A tryptophan near the N-terminus was the most distinctive residue of the site, a large aromatic side chain on a helix that also presented small alanines and a cysteine. The target was a BON domain-containing protein from an Armatimonadota bacterium, possibly a single domain of it, and the binder was a 123-residue nanobody. All structures here were computed, and each verdict reflects a predicted score for the interface rather than a measured affinity.

Target sequence: MGSWEDACLEAAVRQSLERDPNMAGSHIQIEVEAGRVCLRGFVRSTRQRERAFSVARNFGGTEGVEGDLLLTP

Starting nanobody: QVQLVESGGGLVQAGGSLRLSCAASGSISSIVGMGWYRQAPGKERELVAAITISGTIYYADSVKGRFTISRDNAKNTVYLQMNSLKPEDTAVYYCNFVNIDEGGGRHHLAYYWGKGTPVTVSS

Here is the predicted structure of the unmutated complex.
């Protein structure tokens, strides 16, 4: 079981991506451990990939962002 | 801004039950987490139970199996059902909501607190 702070960060990143109109059509799984955010799944463009990592990186409390987002145009 | 209204505290005998409620209003569309902390006299505030908007749930070890957190998203309300209460559960219980704050050019998590509702469990 991760920390409550990690759970809140995960939920916040997820909500931010789900509500971003530029991320329409993406399917991203988010996991957080000790402030380290892992993004996995599918995006429709390199711009969406860059946007997803930027959103996660720019949240206060994020210690790092990793993972792999596959393109499915 | 998020405003929180707590209810349900009071005096109860050991072994009894109470149900705490906390309703949120205001900027509620960015709430990502909600829960309950408690603080007994002379002790630090501790997280008791919490739930994220995605459904991840936390319980402190001292309350597992006795307390149940739940929510009603339509009412933006979080509940804490407290069963099998013990004198050690005596504390002021604080509702907490976690919100995304989008001010200042960067996103941050903002923690909002209720005023607290006293719970006294007599032996």
């Amino acid at each position: 079981m991760g920390s409550w702070e990690d759970a809140c960060l995960e939920a916040a990143v997820r909500q931010s991506l789900e509500r971003d109109p530029n991320m329409a059509g993406s399917h991203i799984q988010i996991e957080v451990e000790a402030g380290r955010v892992c993004l996995r799944g599918f995006v429709r463009s390199t711009r969406q990939r860059e946007r997803a990592f930027s959103v996660a990186r720019n949240f206060g409390g994020t210690e790092g962002v990793e993972g792999d987002l596959l393109l499915t145009p | 801004q998020v405003q929180l209204v707590e209810s349900g505290g009071g005096l109860v005998q050991a072994g009894g039950s109470l149900r705490l409620s906390c309703a949120a209003s205001g900027s509620i569309s960015s709430i990502v987490g909600m829960g309950w902390y408690r603080q007994a006299p002379g002790k630090e505030r501790e997280l008791v139970a919490a739930i994220t908007i995605s459904g991840t749930i936390y319980y402190a070890d001292s309350v597992k199996g006795r307390f149940t957190i739940s929510r009603d998203n339509a009412k933006n309300t979080v509940y804490l059902q407290m069963n099998s209460l013990k004198p050690e559960d005596t504390a002021v219980y604080y509702c907490n909501f976690v919100n995304i704050d989008e001010g200042g050019g960067r996103h941050h998590l903002a923690y909002y607190w209720g005023k607290g509702t006293p719970v006294t469990v007599s032996s």

Numbering ran sequentially along each chain, without an antibody scheme. In the starting model, the binder's Leu47, Ala50 and Thr52 surrounded target Trp4, while its Val32, Val98 and Leu109 lay along target Cys8, Ala11 and Ala12. CDR3 reached the target loop at Phe59 and Gly60, and the backbone of binder Ser29 hydrogen-bonded to target Arg19. A script chose the mutations, making each mutant from the best design so far, called the baseline.

Y58F left the score about level. In CDR2, Tyr58 had only grazed target Met1, whereas phenylalanine, lacking the hydroxyl, settled against Ser3, Trp4 and Ala7. The added packing brought no evident gain, and the baseline stood.

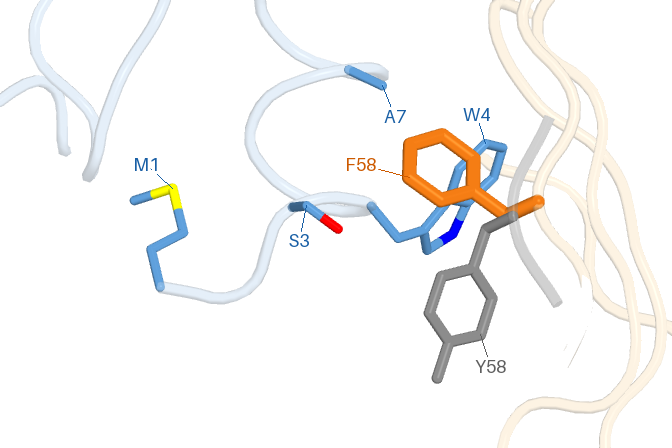
Y58F near target Met1, Ser3, Trp4 and Ala7, with the old side chain gray, the new one orange and target residues blue. Throughout, dashed lines are the polar contacts of just the one model drawn; the discussion ignores those that don't recur across predictions.

I51V made no appreciable difference to predicted binding. Both isoleucine and valine at this CDR2 position merely brushed target Trp4, so removing one carbon probably cost the interface little. The mutation was not kept.

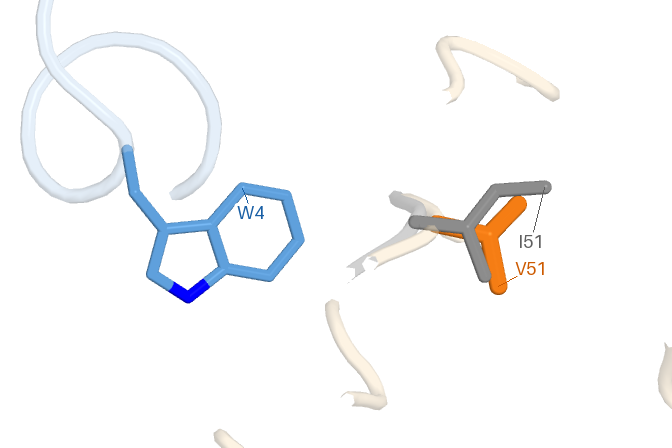
I51V beside target Trp4.

H107K scored much like the baseline and was set aside. His107 in CDR3 had rested on target Phe59 and shared a backbone hydrogen bond with Gly60. Lysine kept the packing, but that bond disappeared, as did the one from binder Arg106 to the Phe59 backbone. Neither bond seemed essential.

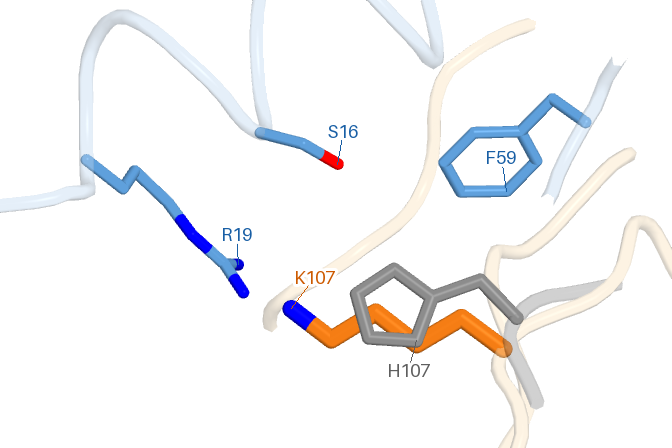
H107K with target Ser16, Arg19 and Phe59.

I100L+R106L was inferior by the score and was dropped. In CDR3, Ile100 had bridged target Ala12 and Phe59, but leucine reached only Phe59. Leu106 leaned on target Asn58 and could not replace arginine's hydrogen bonds to the backbone of Arg57 and Phe59. The bond from binder Ser29 to target Arg19 also went, and the pairing left the blame unassigned.

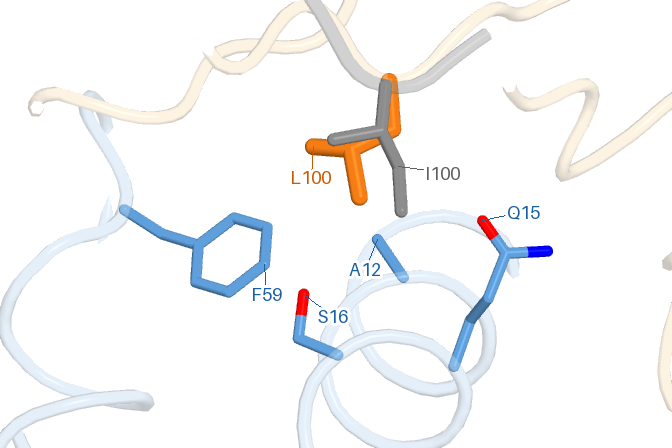
I100L with target Ala12, Gln15, Ser16 and Phe59.

I100T was roughly neutral by the score. The smaller, polar threonine still touched target Ala12 and Phe59. Target Gln15 gained a hydrogen bond to the backbone of binder Ile31 and packing from Ile53, while binder His107 lost its bond to Gly60. Position 100 apparently tolerated polarity, though the baseline remained unchanged.

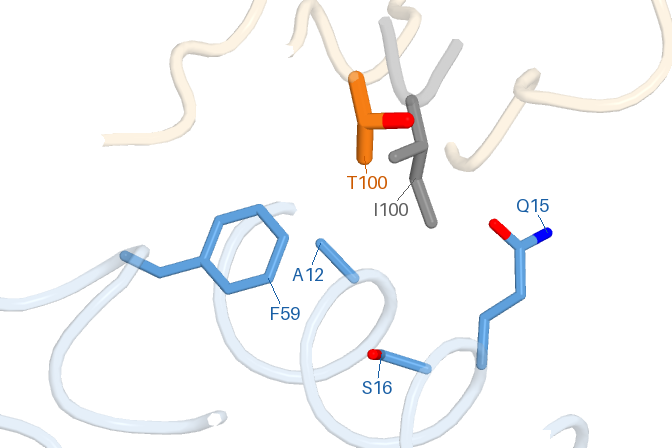
I100T with target Ala12, Gln15, Ser16 and Phe59.

T52Y was predicted to weaken binding severely and was discarded. Thr52 in CDR2 had fitted against target Trp4, Ala7 and Ala11, but with tyrosine the complex could not be modelled reliably. The ring was probably too large for a position so close to the helix.

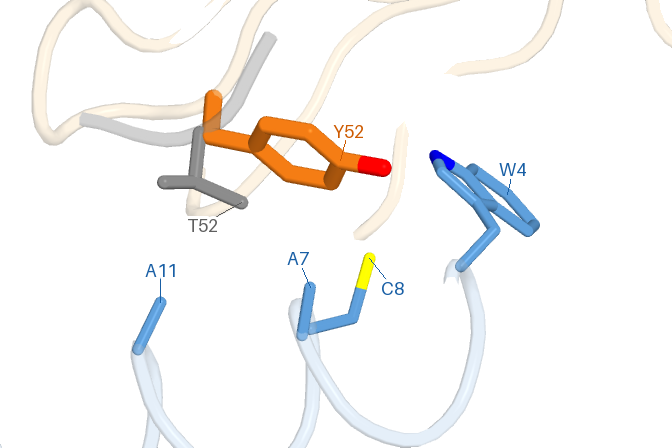
T52Y with target Trp4, Ala7, Cys8 and Ala11.

With R106Y, predicted binding hardly moved, and arginine stayed. Tyrosine gave up the hydrogen bonds to the backbone of target Arg57 and Phe59 and lay against Asn58, as leucine had. This suggested that the earlier double mutant had suffered more from Leu100, although leucine was never tested alone at either position.

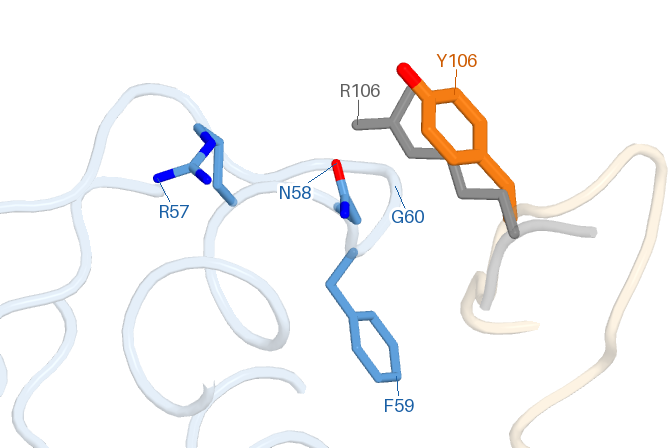
R106Y with target Arg57, Asn58, Phe59 and Gly60.

A50F was far inferior by the score and was rejected. The methyl group of Ala50 in CDR2 had sat directly against target Trp4, and the mutant yielded no trustworthy binding geometry. Phenylalanine plausibly filled space that the tryptophan needed.

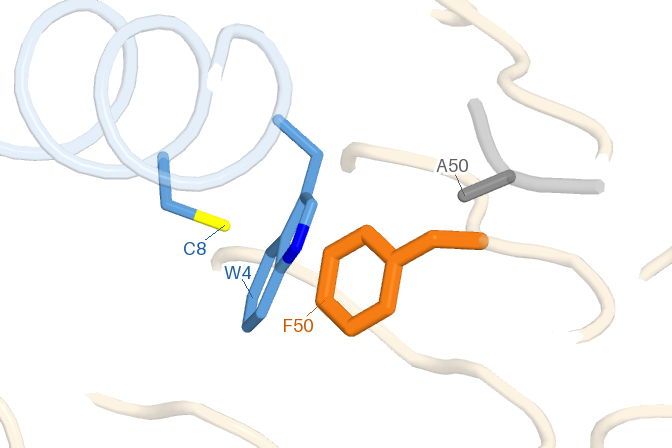
A50F beside target Trp4 and Cys8.

For G33T+I100Y, the prediction was much weaker binding, and neither mutation was retained. Gly33 in CDR1 had skimmed target Trp4, and Ile100 had contacted Ala12 and Phe59, but the mutant could not be placed with confidence. Both mutations added bulk, so either might have caused crowding.

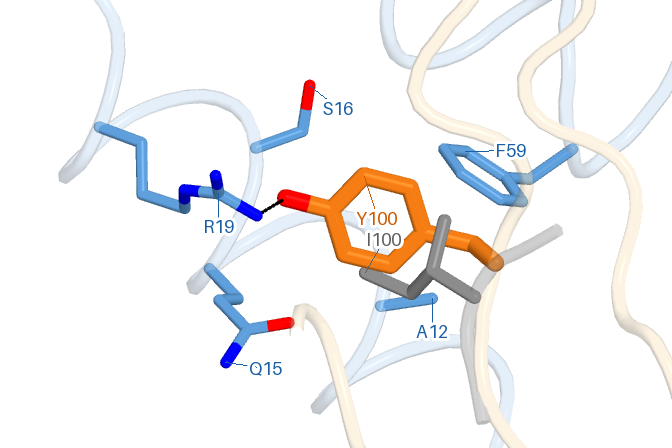
I100Y with target Ala12, Gln15, Ser16, Arg19 and Phe59.

V32A proved greatly inferior by the score, so valine remained. This CDR1 residue had covered target Ala11 and Ala12, and shortening it left no dependable model of the complex. Since those alanines project so little, the binder probably had to supply the hydrophobic volume itself.

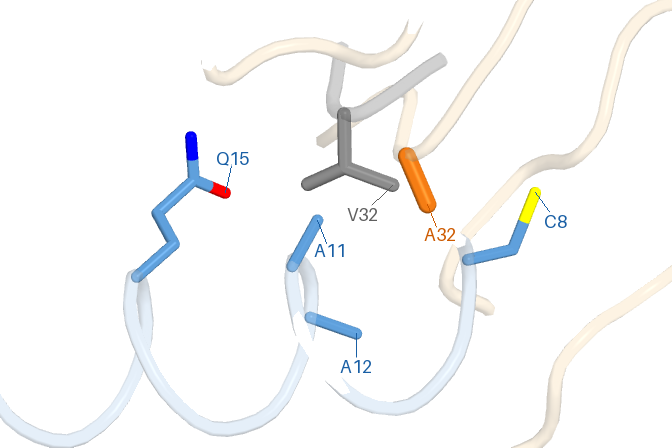
V32A with target Cys8, Ala11, Ala12 and Gln15.

Y58K+Y111H was superior by the score and became the baseline. Where Tyr58 had scarcely reached target Met1, lysine hydrogen-bonded to the Gly2 backbone and lay against Trp4, a role suited to its long carbon chain and charged tip. In CDR3, a faint contact between Tyr111 and target Glu5 gave way to no consistent contact for histidine. Lys58 looked the likelier contributor, but no mutant separated the two.

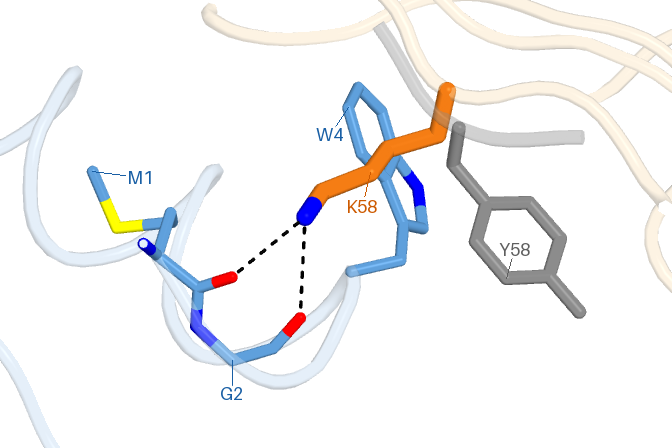
Y58K with target Met1, Gly2 and Trp4.

I100F was predicted to weaken binding relative to this new baseline and was not adopted. Phenylalanine kept isoleucine's contact with target Phe59 but lost Ala12, and binder Ser29 again lost its bond to Arg19. The ring may have shifted neighboring CDR1 away from the helix.

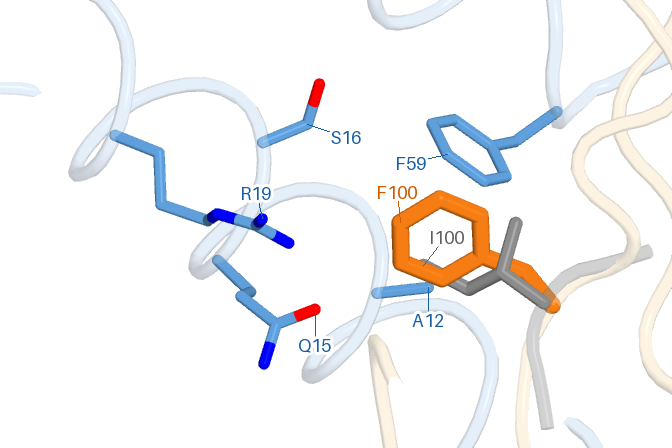
I100F with target Ala12, Gln15, Ser16, Arg19 and Phe59.

I100D was predicted to strengthen binding and was carried forward. Aspartate also touched only target Phe59, so losing Ala12 could not by itself explain the leucine and phenylalanine results. The gains lay elsewhere: binder Ser30 hydrogen-bonded to target Arg19, and binder Leu109 extended onto Ala12 and Phe59. A short, charged side chain may have let both loops settle closer, although it formed no salt bridge with the target.

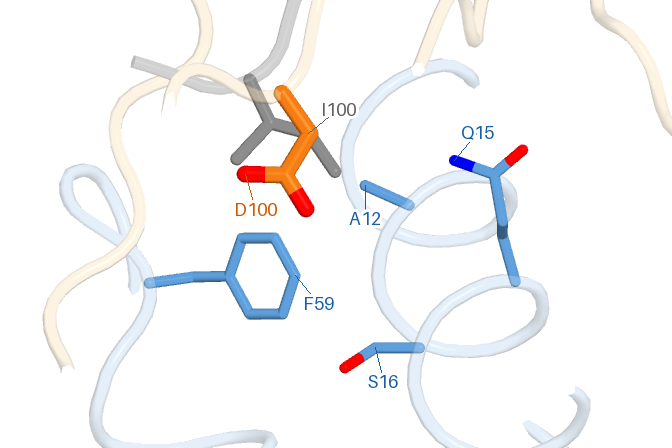
I100D with target Ala12, Gln15, Ser16 and Phe59.

T52L+I53T scored far below the baseline and was abandoned. Leu52 added target Cys8 to threonine's contacts with Trp4, Ala7 and Ala11, while position 53 stayed at the fringe of Ala11 and Gln15. The bond from binder Ser29 to target Arg19 was lost. Crowding at 52 would agree with the tyrosine result, but a contribution from I53T could not be excluded.

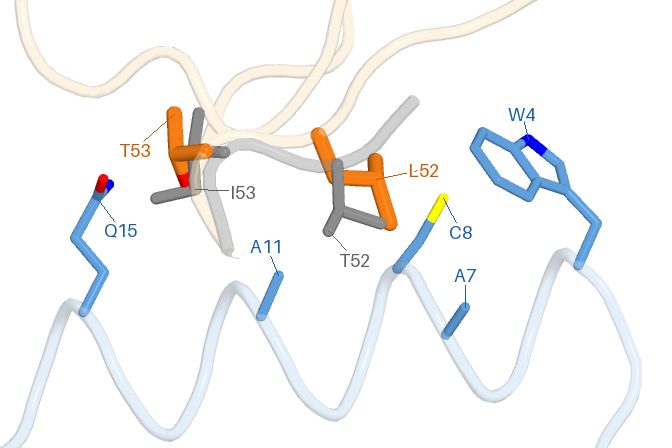
T52L+I53T with target Trp4, Ala7, Cys8, Ala11 and Gln15.

S54Y was superior by the score and joined the baseline. Ser54 in CDR2 had hardly reached target Ala11 and Arg14. Tyrosine stretched across Ala11, Arg14, Gln15 and Glu18, hydrogen-bonding to Glu18 and the Gln15 backbone. A ring tipped with a hydroxyl seemed well matched to these long side chains with polar ends.

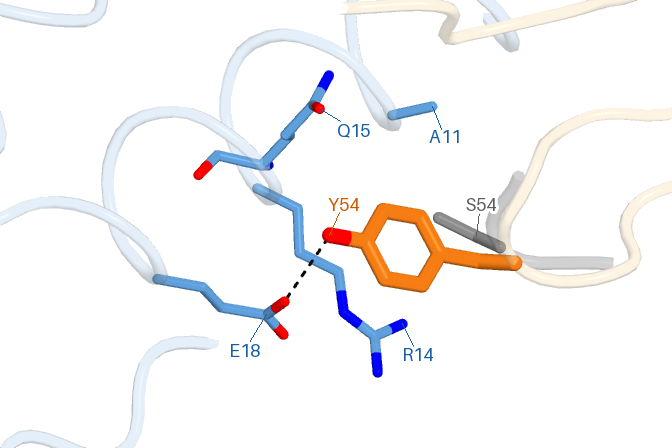
S54Y with target Ala11, Arg14, Gln15 and Glu18.

Y54I was predicted to weaken binding, and tyrosine was kept. Isoleucine lay against target Glu10, Ala11 and Arg14, losing Gln15, Glu18 and both hydrogen bonds, and binder Ile53 lost its packing on Gln15. Hydrophobic contact alone apparently could not replace tyrosine's reach and polarity.

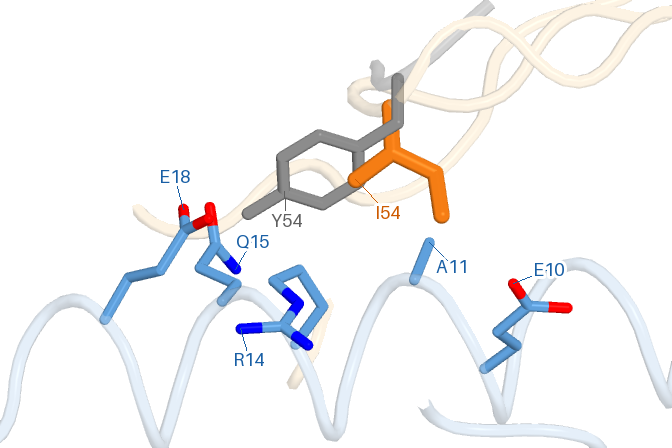
Y54I with target Glu10, Ala11, Arg14, Gln15 and Glu18.

V32A+A50L was inferior by the score and was not kept. Ala32 held target Ala12 but lost Ala11. Leu50 contacted Trp4 as alanine had, while binder Thr52 lost its own contact with that ring. The penalty was milder than for V32A alone, but the baseline had changed, so this did not show that leucine compensated.

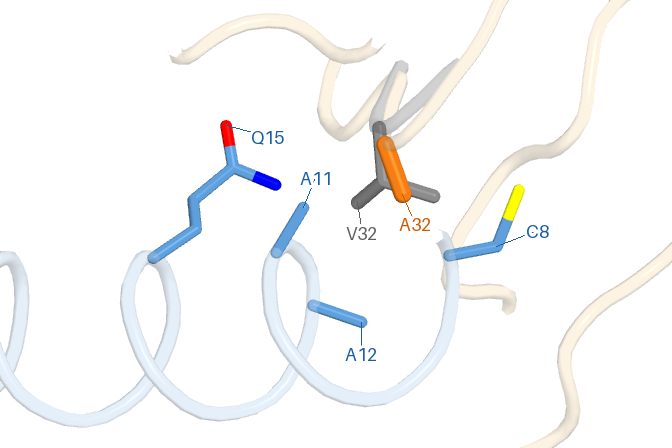
V32A with target Cys8, Ala11, Ala12 and Gln15.

The best design carried S54Y+Y58K+I100D+Y111H. It was far superior to the start by the score, with a confidently modelled interface in which Lys58 lay against target Ser3 and Trp4 without its earlier bond to Gly2.

Final nanobody: QVQLVESGGGLVQAGGSLRLSCAASGSISSIVGMGWYRQAPGKERELVAAITIYGTIKYADSVKGRFTISRDNAKNTVYLQMNSLKPEDTAVYYCNFVNDDEGGGRHHLAHYWGKGTPVTVSS

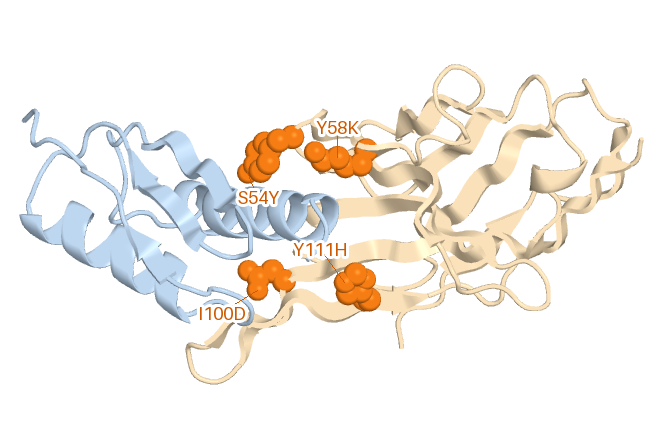
The final complex, with the target pale blue, the binder pale orange and side chains that differ from the start as orange spheres.

Overall, the predictions favored a close fit along the target's N-terminal helix. Target Trp4 was best accommodated by small Ala50 and Thr52, flanked by Leu47 and Lys58. Target Cys8, Ala11 and Ala12 suited aliphatic cover from Val32, Val98 and Leu109. The polar stretch from Arg14 to Glu18 favored a hydrogen-bonding aromatic, Tyr54, while Arg19 paired with binder Ser29 and Ser30. Beside target Phe59, short, polar Asp100 did best, with Leu109 and His107 adding packing, and positions 106 and 107 tolerated some variation. The predictions argued against aromatic bulk at binder positions 50, 52 and 100, shrinking Val32, and trading Tyr54 for a shorter, nonpolar side chain.